# A nanobody on the strands and loops of an SH2 domain

The binder covers a patch of β-strands and flanking loops on an SH2 domain-containing protein from Euteleosteomorpha. This surface mixes aromatic and aliphatic side chains with charged and polar ones.

Target sequence: MPNQQPWYHSNITRSKAEDLLSKAARDGSFLIRDSESIQGAYALCVLYQKCVYTYRILPSEHMKLSVQASEGVPIRFFSVLPELVDAYYNPNMGLVTHLQYSVQR

Starting nanobody: QVQLVESGGGLVQAGGSLRLSCAASGSIYSLGDMGWYRQAPGKQRELVAAILGLFFKQYADSVKGRFTISRDNAKNTVYLQMNSLKPGDTAVYYCNLKRVFANDNTEYWGQGTQVTVSS

In silico complex, binder last:
């Protein structure tokens, strides 16, 4: 299911994701990749001011995905990755910057 | 600032059980990772069990099937139920909390609680 989204990059490393985002070079460039360390988890990677910020997307109860974007922000739950991406296109959701430009496969 | 207070350690005979508790004060992050490490004399500190975020549990191979980690978010407390204890489980057990926000990985450690398993 997420493999049908252009911003989803299956089986790439953290280093490759950072390379892709650096080449995109625009603040708010993003992609989602598989977690290298936690099976069933993903990483949302966002470029801001030449730095890549990586947010864990963890499996949770009821087949949902959970994200906490920053300290003091409520944990958010989503059924599928596209729902999560759509929500974080909105500013002021706790990311270092909101999602703006998908980095496609 | 976060402070971690461990309790529940002690002396127990092999085959026995103990339940460790770690109460956290200050700001607690629901997706922060909490867990237990142990260190025996002359050995490196090693992971025993952890909860990553809300539900994802990890265990050292040596304790799988015997130890159970759980978390009570309302009490800001993590527990380690230790069953079928062996002399090799003797160690100081440390509570750990790791903040995981984007690139922030600040760690907090408790002072440790001694677990001694006699044969």
């Amino acid at each position: 299911m997420p493999n049908q989204q252009p911003w989803y990059h299956s089986n790439i490393t953290r280093s490759k994701a950072e390379d892709l985002l650096s080449k995109a070079a625009r603040d708010g460039s993003f992609l989602i990749r598989d977690s290298e360390s936690i099976q069933g988890a993903y990483a949302l990677c966002v470029l801001y001011q030449k730095c890549v910020y990586t947010y864990r997307i963890l499996p949770s109860e009821h087949m949902k995905l959970s994200v906490q974007a920053s300290e003091g922000v409520p944990i958010r739950f989503f059924s599928v990755l596209p729902e999560l991406v759509d929500a974080y296109y909105n500013p002021n959701m706790g990311l270092v910057t909101h999602l703006q430009y998908s980095v496609q496969r | 600032q976060v402070q971690l207070v461990e309790s529940g350690g002690g002396l127990v005979q092999a085959g026995g059980s103990l339940r460790l508790s770690c109460a956290a004060s200050g700001s607690i992050y629901s997706l922060g990772d909490m867990g237990w490490y142990r260190q025996a004399p002359g050995k490196q500190r090693e992971l025993v069990a952890a909860i990553l975020g809300l539900f994802f549990k990890q265990y050292a191979d040596s304790v799988k099937g015997r130890f159970t980690i759980s978390r009570d978010n309302a009490k800001n407390t993590v527990y380690l139920q230790m069953n079928s204890l062996k002399p090799g489980d003797t160690a100081v057990y440390y509570c750990n909390l790791k903040r995981v926000f984007a690139n922030d990985n600040t760690e907090y450690w408790g002072q440790g609680t001694q677990v001694t398993v006699s044969s």

Nothing here is measured: the structures are modelled, and each sequence change is judged by how a structure predictor scores the interface. Every variant is compared with its parent, the best design so far. All mutations are in the binder, and numbering runs sequentially along each chain, without an antibody scheme.

## CDR1 and CDR3 around target Glu71

What does Tyr29→Val + Ser30→Gly + Arg99→Gly + Phe101→Tyr do? Tyr29 rests against target Glu71, Ser30 touches target Ile75, Arg99 forms a salt bridge with target Glu71, and Phe101 lies against target Gln68, Ser70 and Glu71. Predicted binding is weaker, and the variant has no reliable pose. Altering several contacts with one loop may cost too much, but no single mutation can be blamed.

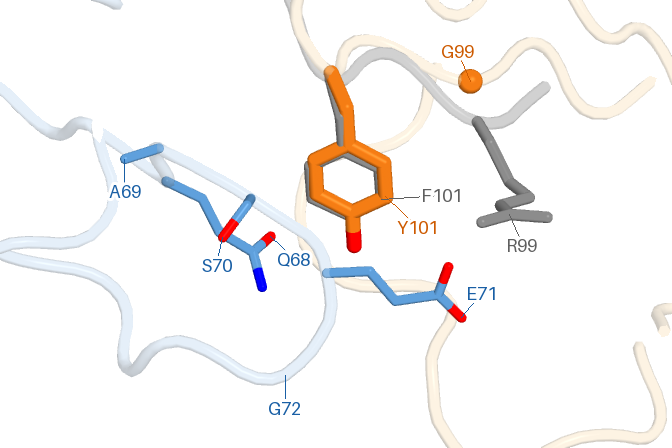
Phe101→Tyr and Arg99→Gly near target Gln68, Ser70 and Glu71, with old side chains gray, new ones orange and target residues blue. Here and below, any dashes link polar atoms that lie close in one sampled model; only those that persist from model to model count as bonds in the text.

## CDR2 and the neighbouring loops

How does Phe56→Leu fare, given that the ring leans on target Ile38? Predicted binding is stronger, and this variant becomes the parent. Leu56 sits against target Pro59 instead, so a smaller, branched hydrophobe may fit this edge better.

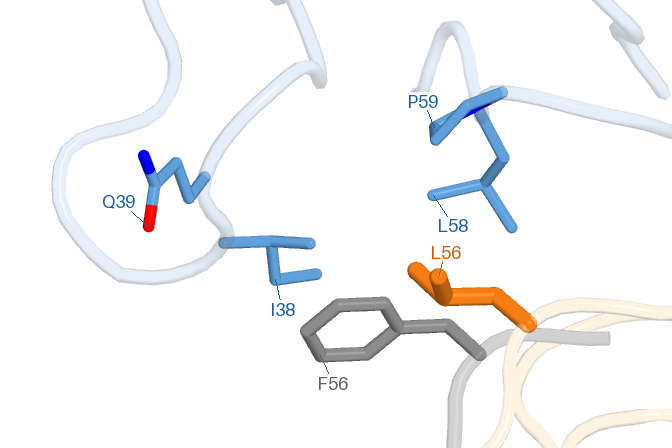
Phe56→Leu with target Ile38, Gln39, Leu58 and Pro59.

What comes of Gly32→Asp + Asp104→Tyr + Asn105→Glu, at positions with no steady target contact? The score is essentially unchanged, and the parent stays. The new side chains find no lasting partners either, which may explain the tolerance, although binder Leu54 gains contact with target Phe77.

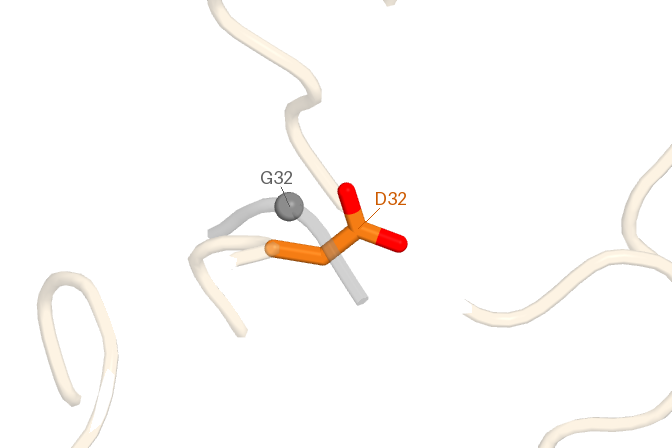
Gly32→Asp, with no target residue close enough to draw.

What about Ser30→Ile, where the parent's serine hydrogen-bonds to target Gln68? Predicted binding is about the same, so the mutation is set aside. Ile30 makes no steady contact, and binder Phe55 loses its contact with target Ser60. Neither lost interaction seems essential.

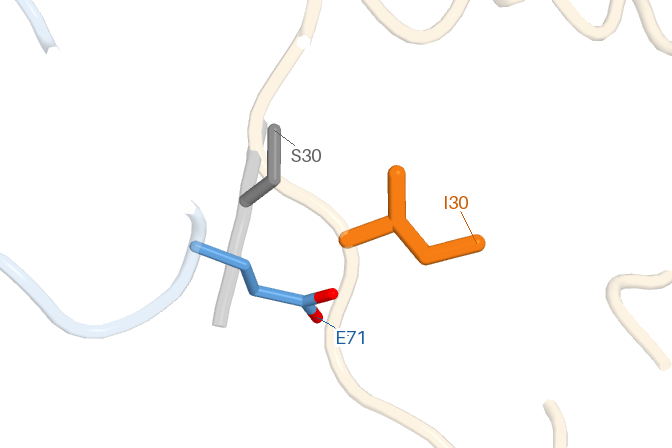
Ser30→Ile near target Glu71, with the old binder laid onto the new pose.

## CDR3 along the target strand

How does Ser30→Ile + Phe55→Ser + Ala102→Pro + Asn105→Glu compare? Ser30 bonds to target Gln68, Phe55 lies on target Ser60 and Glu61, Ala102 meets target Tyr53 and Tyr55, and Asn105 has no steady partner. The variant is superior by the score and becomes the parent. Pro102 adds target Thr54 to the two tyrosines, Ile30 only grazes target Gln68 and Ile75, and Ser55 and Glu105 make no lasting contact. Proline may help shape the loop against the strand, though its share of the gain is not isolated.

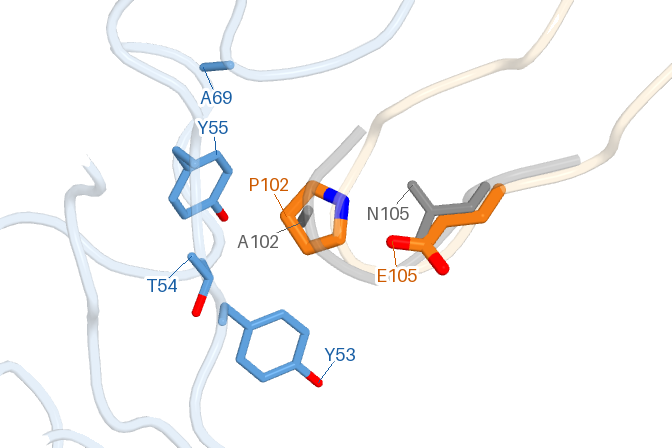
Ala102→Pro and Asn105→Glu, with target Tyr53, Thr54, Tyr55 and Ala69.

What follows from Pro102→Ala + Thr106→Glu? The proline touches target Tyr53, Thr54 and Tyr55, while Thr106 has no steady contact. Predicted binding is much weaker. Ala102 keeps only the tyrosines and binder Phe101 loses target Gln68, although binder Asn103 gains hydrogen bonds to the backbone of target Val52 and Thr54. These mixed changes do not explain so large a drop, and either mutation could be responsible.

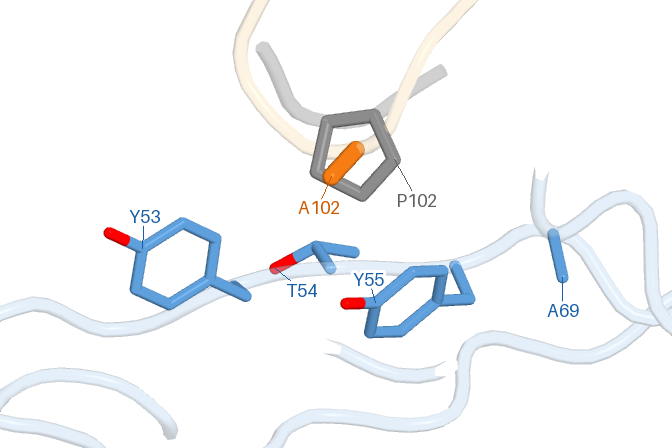
Pro102→Ala beside target Tyr53, Thr54 and Tyr55.

What is the effect of Phe101→Gly + Asp104→Tyr? Phe101 covers target Gln68, Ser70 and Glu71, and Asp104 has no regular partner. Predicted binding strengthens, and both mutations carry forward. Gly101 just brushes target Thr54 and Tyr104 brushes target Glu71, while binder Pro102 gains a backbone-to-backbone hydrogen bond with target Thr54. Glycine may let CDR3 settle against the strand, but the two mutations share the credit.

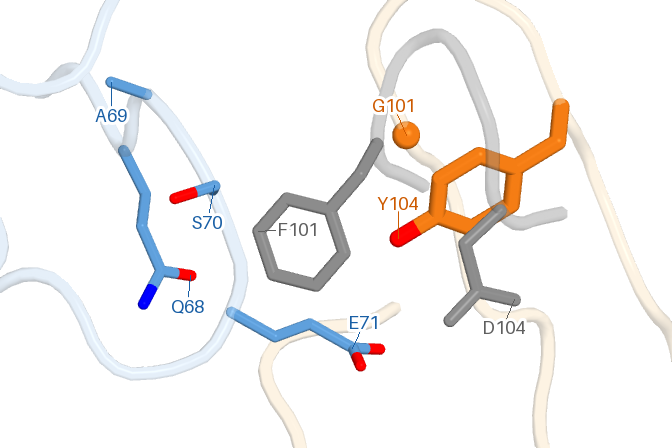
Phe101→Gly and Asp104→Tyr near target Gln68, Ala69, Ser70 and Glu71.

## CDR1 and CDR2 near target Gln68 and Ile75

What happens with Leu31→Val, where leucine lies against target Gln68 and Ile75? The score hardly moves, and the parent keeps leucine. The shorter valine retains only target Gln68, and binder Leu54 loses target Phe77, suggesting some slack in this hydrophobic patch.

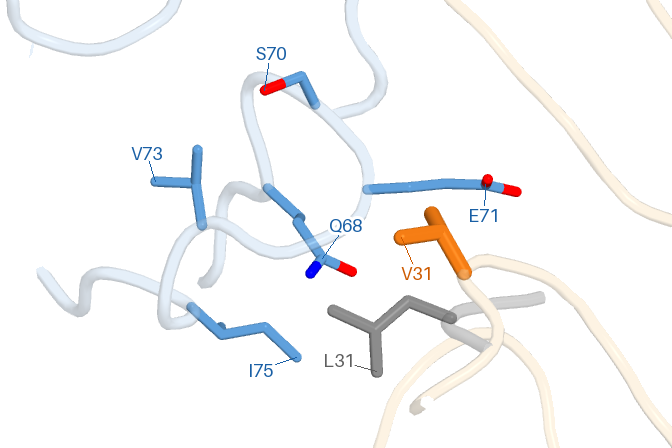
Leu31→Val with target Gln68, Val73 and Ile75.

Where does Tyr29→Lys + Leu52→Tyr + Gly53→Arg + Asn103→Asp lead? Tyr29 skims target Gln68, Glu71, Gly72 and Ile75, and Gly53 skims target Arg56 and Leu58. Leu52 rests on target Ile38, and Asn103 on target Tyr53. The variant is far inferior by the score, with no trustworthy pose. Arginine at binder position 53 could crowd the interface and repel target Arg56, though the other mutations may contribute.

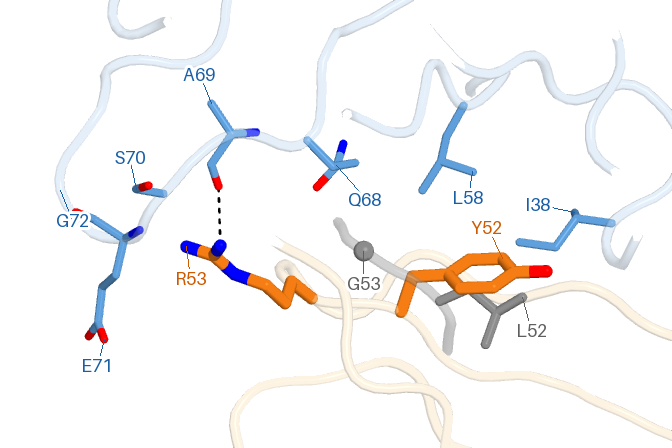
Gly53→Arg and Leu52→Tyr, with target Ile38, Leu58 and Gln68.

## Facing the target's strand residues

How does the binder respond to Leu56→Phe + Lys57→Pro + Val100→Pro + Pro102→Ala? Leu56 touches target Pro59, Lys57 has no steady partner, and Val100 lies against target Arg56. Pro102 meets target Tyr53 and Tyr55 and bonds to the backbone of target Thr54. Predicted binding is far weaker, and the model cannot place the binder with confidence. The variant undoes the earlier gain at position 56, and its new prolines may distort both loops.

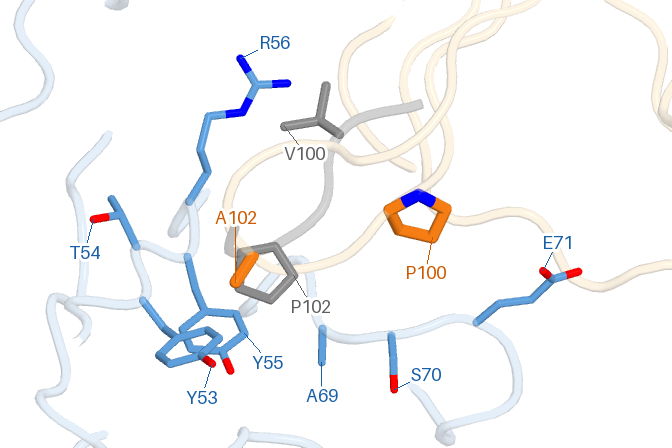
Pro102→Ala and Val100→Pro by target Tyr53, Thr54, Tyr55 and Arg56.

What does Pro102→Tyr do alone, at the residue that touches target Tyr53 and Tyr55 and bonds to target Thr54? Predicted binding weakens sharply, and no dependable pose emerges. A large aromatic ring probably lacks room where the two backbones approach so closely.

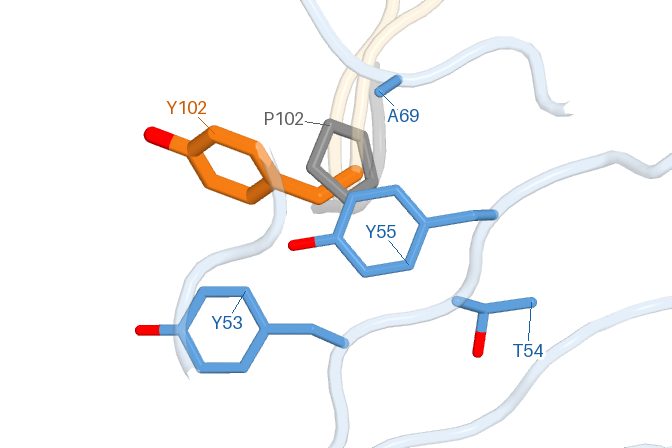
Pro102→Tyr next to target Tyr53, Thr54 and Tyr55.

And Gly53→Asp + Leu54→Trp + Pro102→His? Gly53 lightly touches target Arg56 and Leu58, Leu54 sits on target Ile75 and Phe77, and Pro102 holds the same strand contacts. By the score this variant is greatly inferior, and its placement is uncertain. All three side chains grow, so crowding is plausible at any of them.

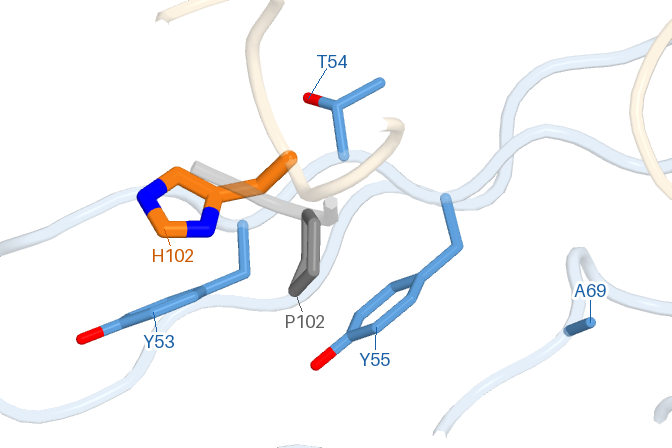
Pro102→His with target Tyr53, Thr54, Tyr55 and Ala69.

What does Gly53→Leu do by itself, where glycine scarcely reaches target Arg56 and Leu58? Predicted binding is weaker. Leu53 presses against target Leu58, Gln68 and Ile75, but binder Leu31 loses target Gln68. The added side chain seems to compete with its neighbour for space, so new contacts need not mean a better fit.

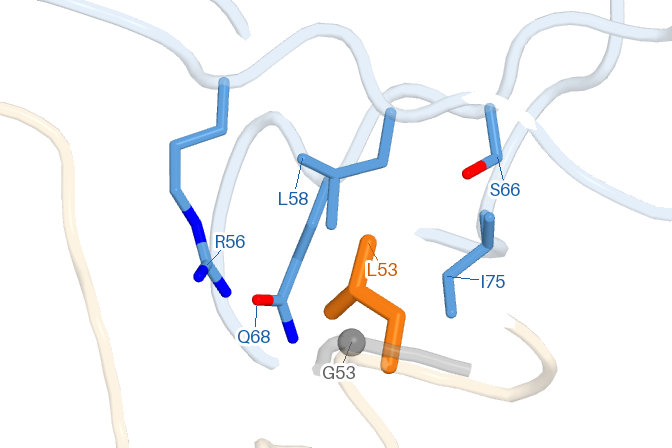
Gly53→Leu among target Arg56, Leu58, Ser66, Gln68 and Ile75.

## Around target Arg56 and Glu71

How does Asp33→Asn fare, at the residue that forms a salt bridge with target Arg56? Predicted binding is much weaker, with no credible pose. Asparagine is nearly the same size as aspartate but neutral, which points to the negative charge as the important feature.

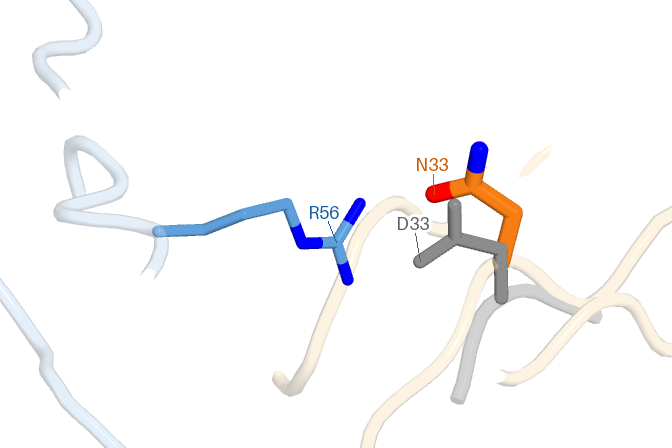
Asp33→Asn near target Arg56, with the variant laid onto the earlier design's pose.

What results from Ile30→Ser + Gly32→Asp + Pro102→Ala? Ile30 grazes target Glu71, Gly32 has no steady contact, and Pro102 touches target Tyr53 and Tyr55 while bonding to target Thr54. The variant is superior by the score and becomes the parent. Ser30 hydrogen-bonds to target Glu71 through both side chain and backbone, while binder Arg99 loses its salt bridge to that glutamate. Asp32 has no lasting partner, and Ala102 keeps all of proline's contacts.

The serine's bonds may help, although no mutation is isolated. Alanine evidently suits position 102 here, so the earlier drops involving it may reflect the accompanying mutations or a different parent.

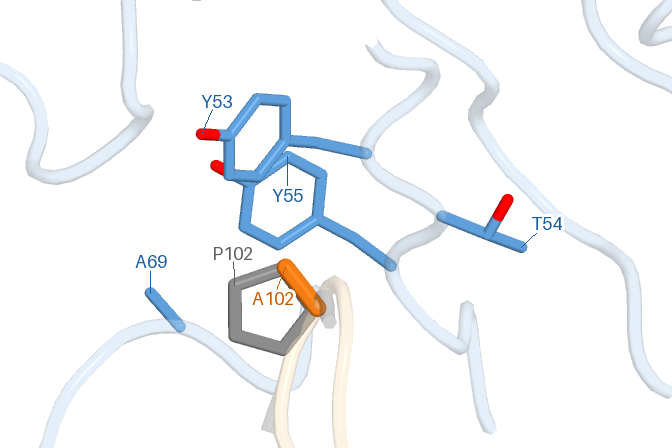
Pro102→Ala alongside target Tyr53, Thr54 and Tyr55.

What about Ser30→Lys + Val100→Thr, where serine bonds to target Glu71 and valine rests on target Arg56? The score ranks this variant as inferior. Lys30 lies against target Ile75 instead of pairing with the glutamate, while Thr100 still touches target Arg56. The lost hydrogen bonds or threonine's greater polarity could account for the decline.

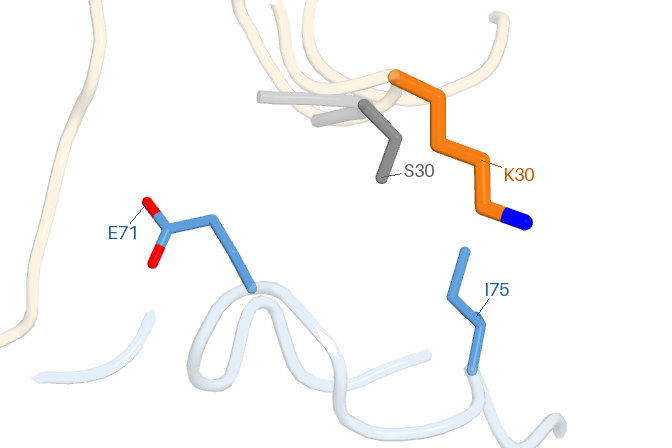
Ser30→Lys with target Glu71 and Ile75.

What does Asp33→Phe + Gly53→Asp + Leu54→Ile + Ser55→Ile bring? Asp33 pairs with target Arg56, and Gly53 brushes target Arg56, Leu58 and Gln68. Leu54 covers target Ile75 and Phe77, and Ser55 skims target Ser60 and Glu61. Predicted binding is far weaker, and the pose is unresolved. Removing the charge at 33 and filling the space at 53 both echo earlier losses, though their effects cannot be separated here.

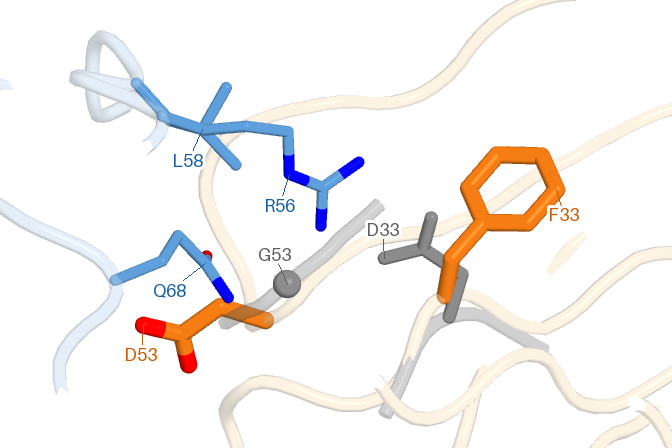
Asp33→Phe and Gly53→Asp near target Arg56, Leu58 and Gln68, with the variant laid onto the earlier design's pose.

## The whole interface

The best design is the variant made by Ile30→Ser + Gly32→Asp + Pro102→Ala. Relative to the start, it carries Gly32→Asp + Phe55→Ser + Phe56→Leu + Phe101→Gly + Asp104→Tyr + Asn105→Glu. Its predicted binding is far stronger, and its interface is modelled with confidence.

Final nanobody: QVQLVESGGGLVQAGGSLRLSCAASGSIYSLDDMGWYRQAPGKQRELVAAILGLSLKQYADSVKGRFTISRDNAKNTVYLQMNSLKPGDTAVYYCNLKRVGANYETEYWGQGTQVTVSS

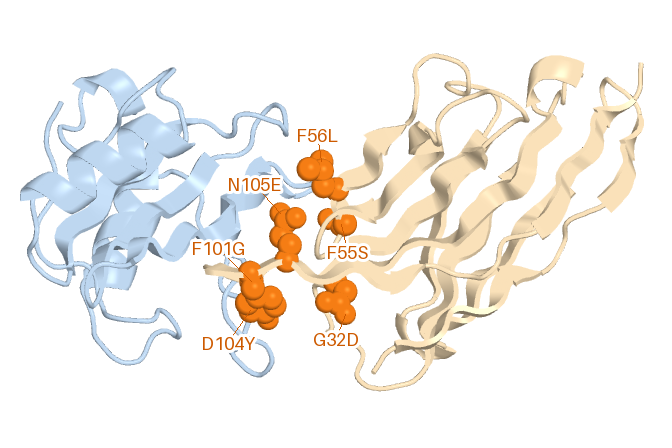
The final complex, with the target pale blue, the binder pale orange and side chains that differ from the start as orange spheres.

The predictions favor a negative charge at binder position 33, facing target Arg56, with Val100 alongside. They favor a compact alanine or proline at 102, against target Tyr53 and Tyr55, with its backbone bonded to target Thr54. Glycine at 101, introduced together with Tyr104, accompanies that pairing, and binder Asn103 adds contact with target Tyr53.

Leucines supply much of the remaining modelled interface: binder Leu31 on target Gln68 and Ile75, Leu52 on target Ile38, Leu54 on target Ile75 and Phe77, and Leu56, preferred to phenylalanine, on target Pro59. Binder Tyr29 and Ser30 meet target Glu71, though the serine's value appears to depend on context.

The predictions argue against neutralizing binder Asp33, adding a side chain at Gly53 or placing a bulky aromatic ring at position 102.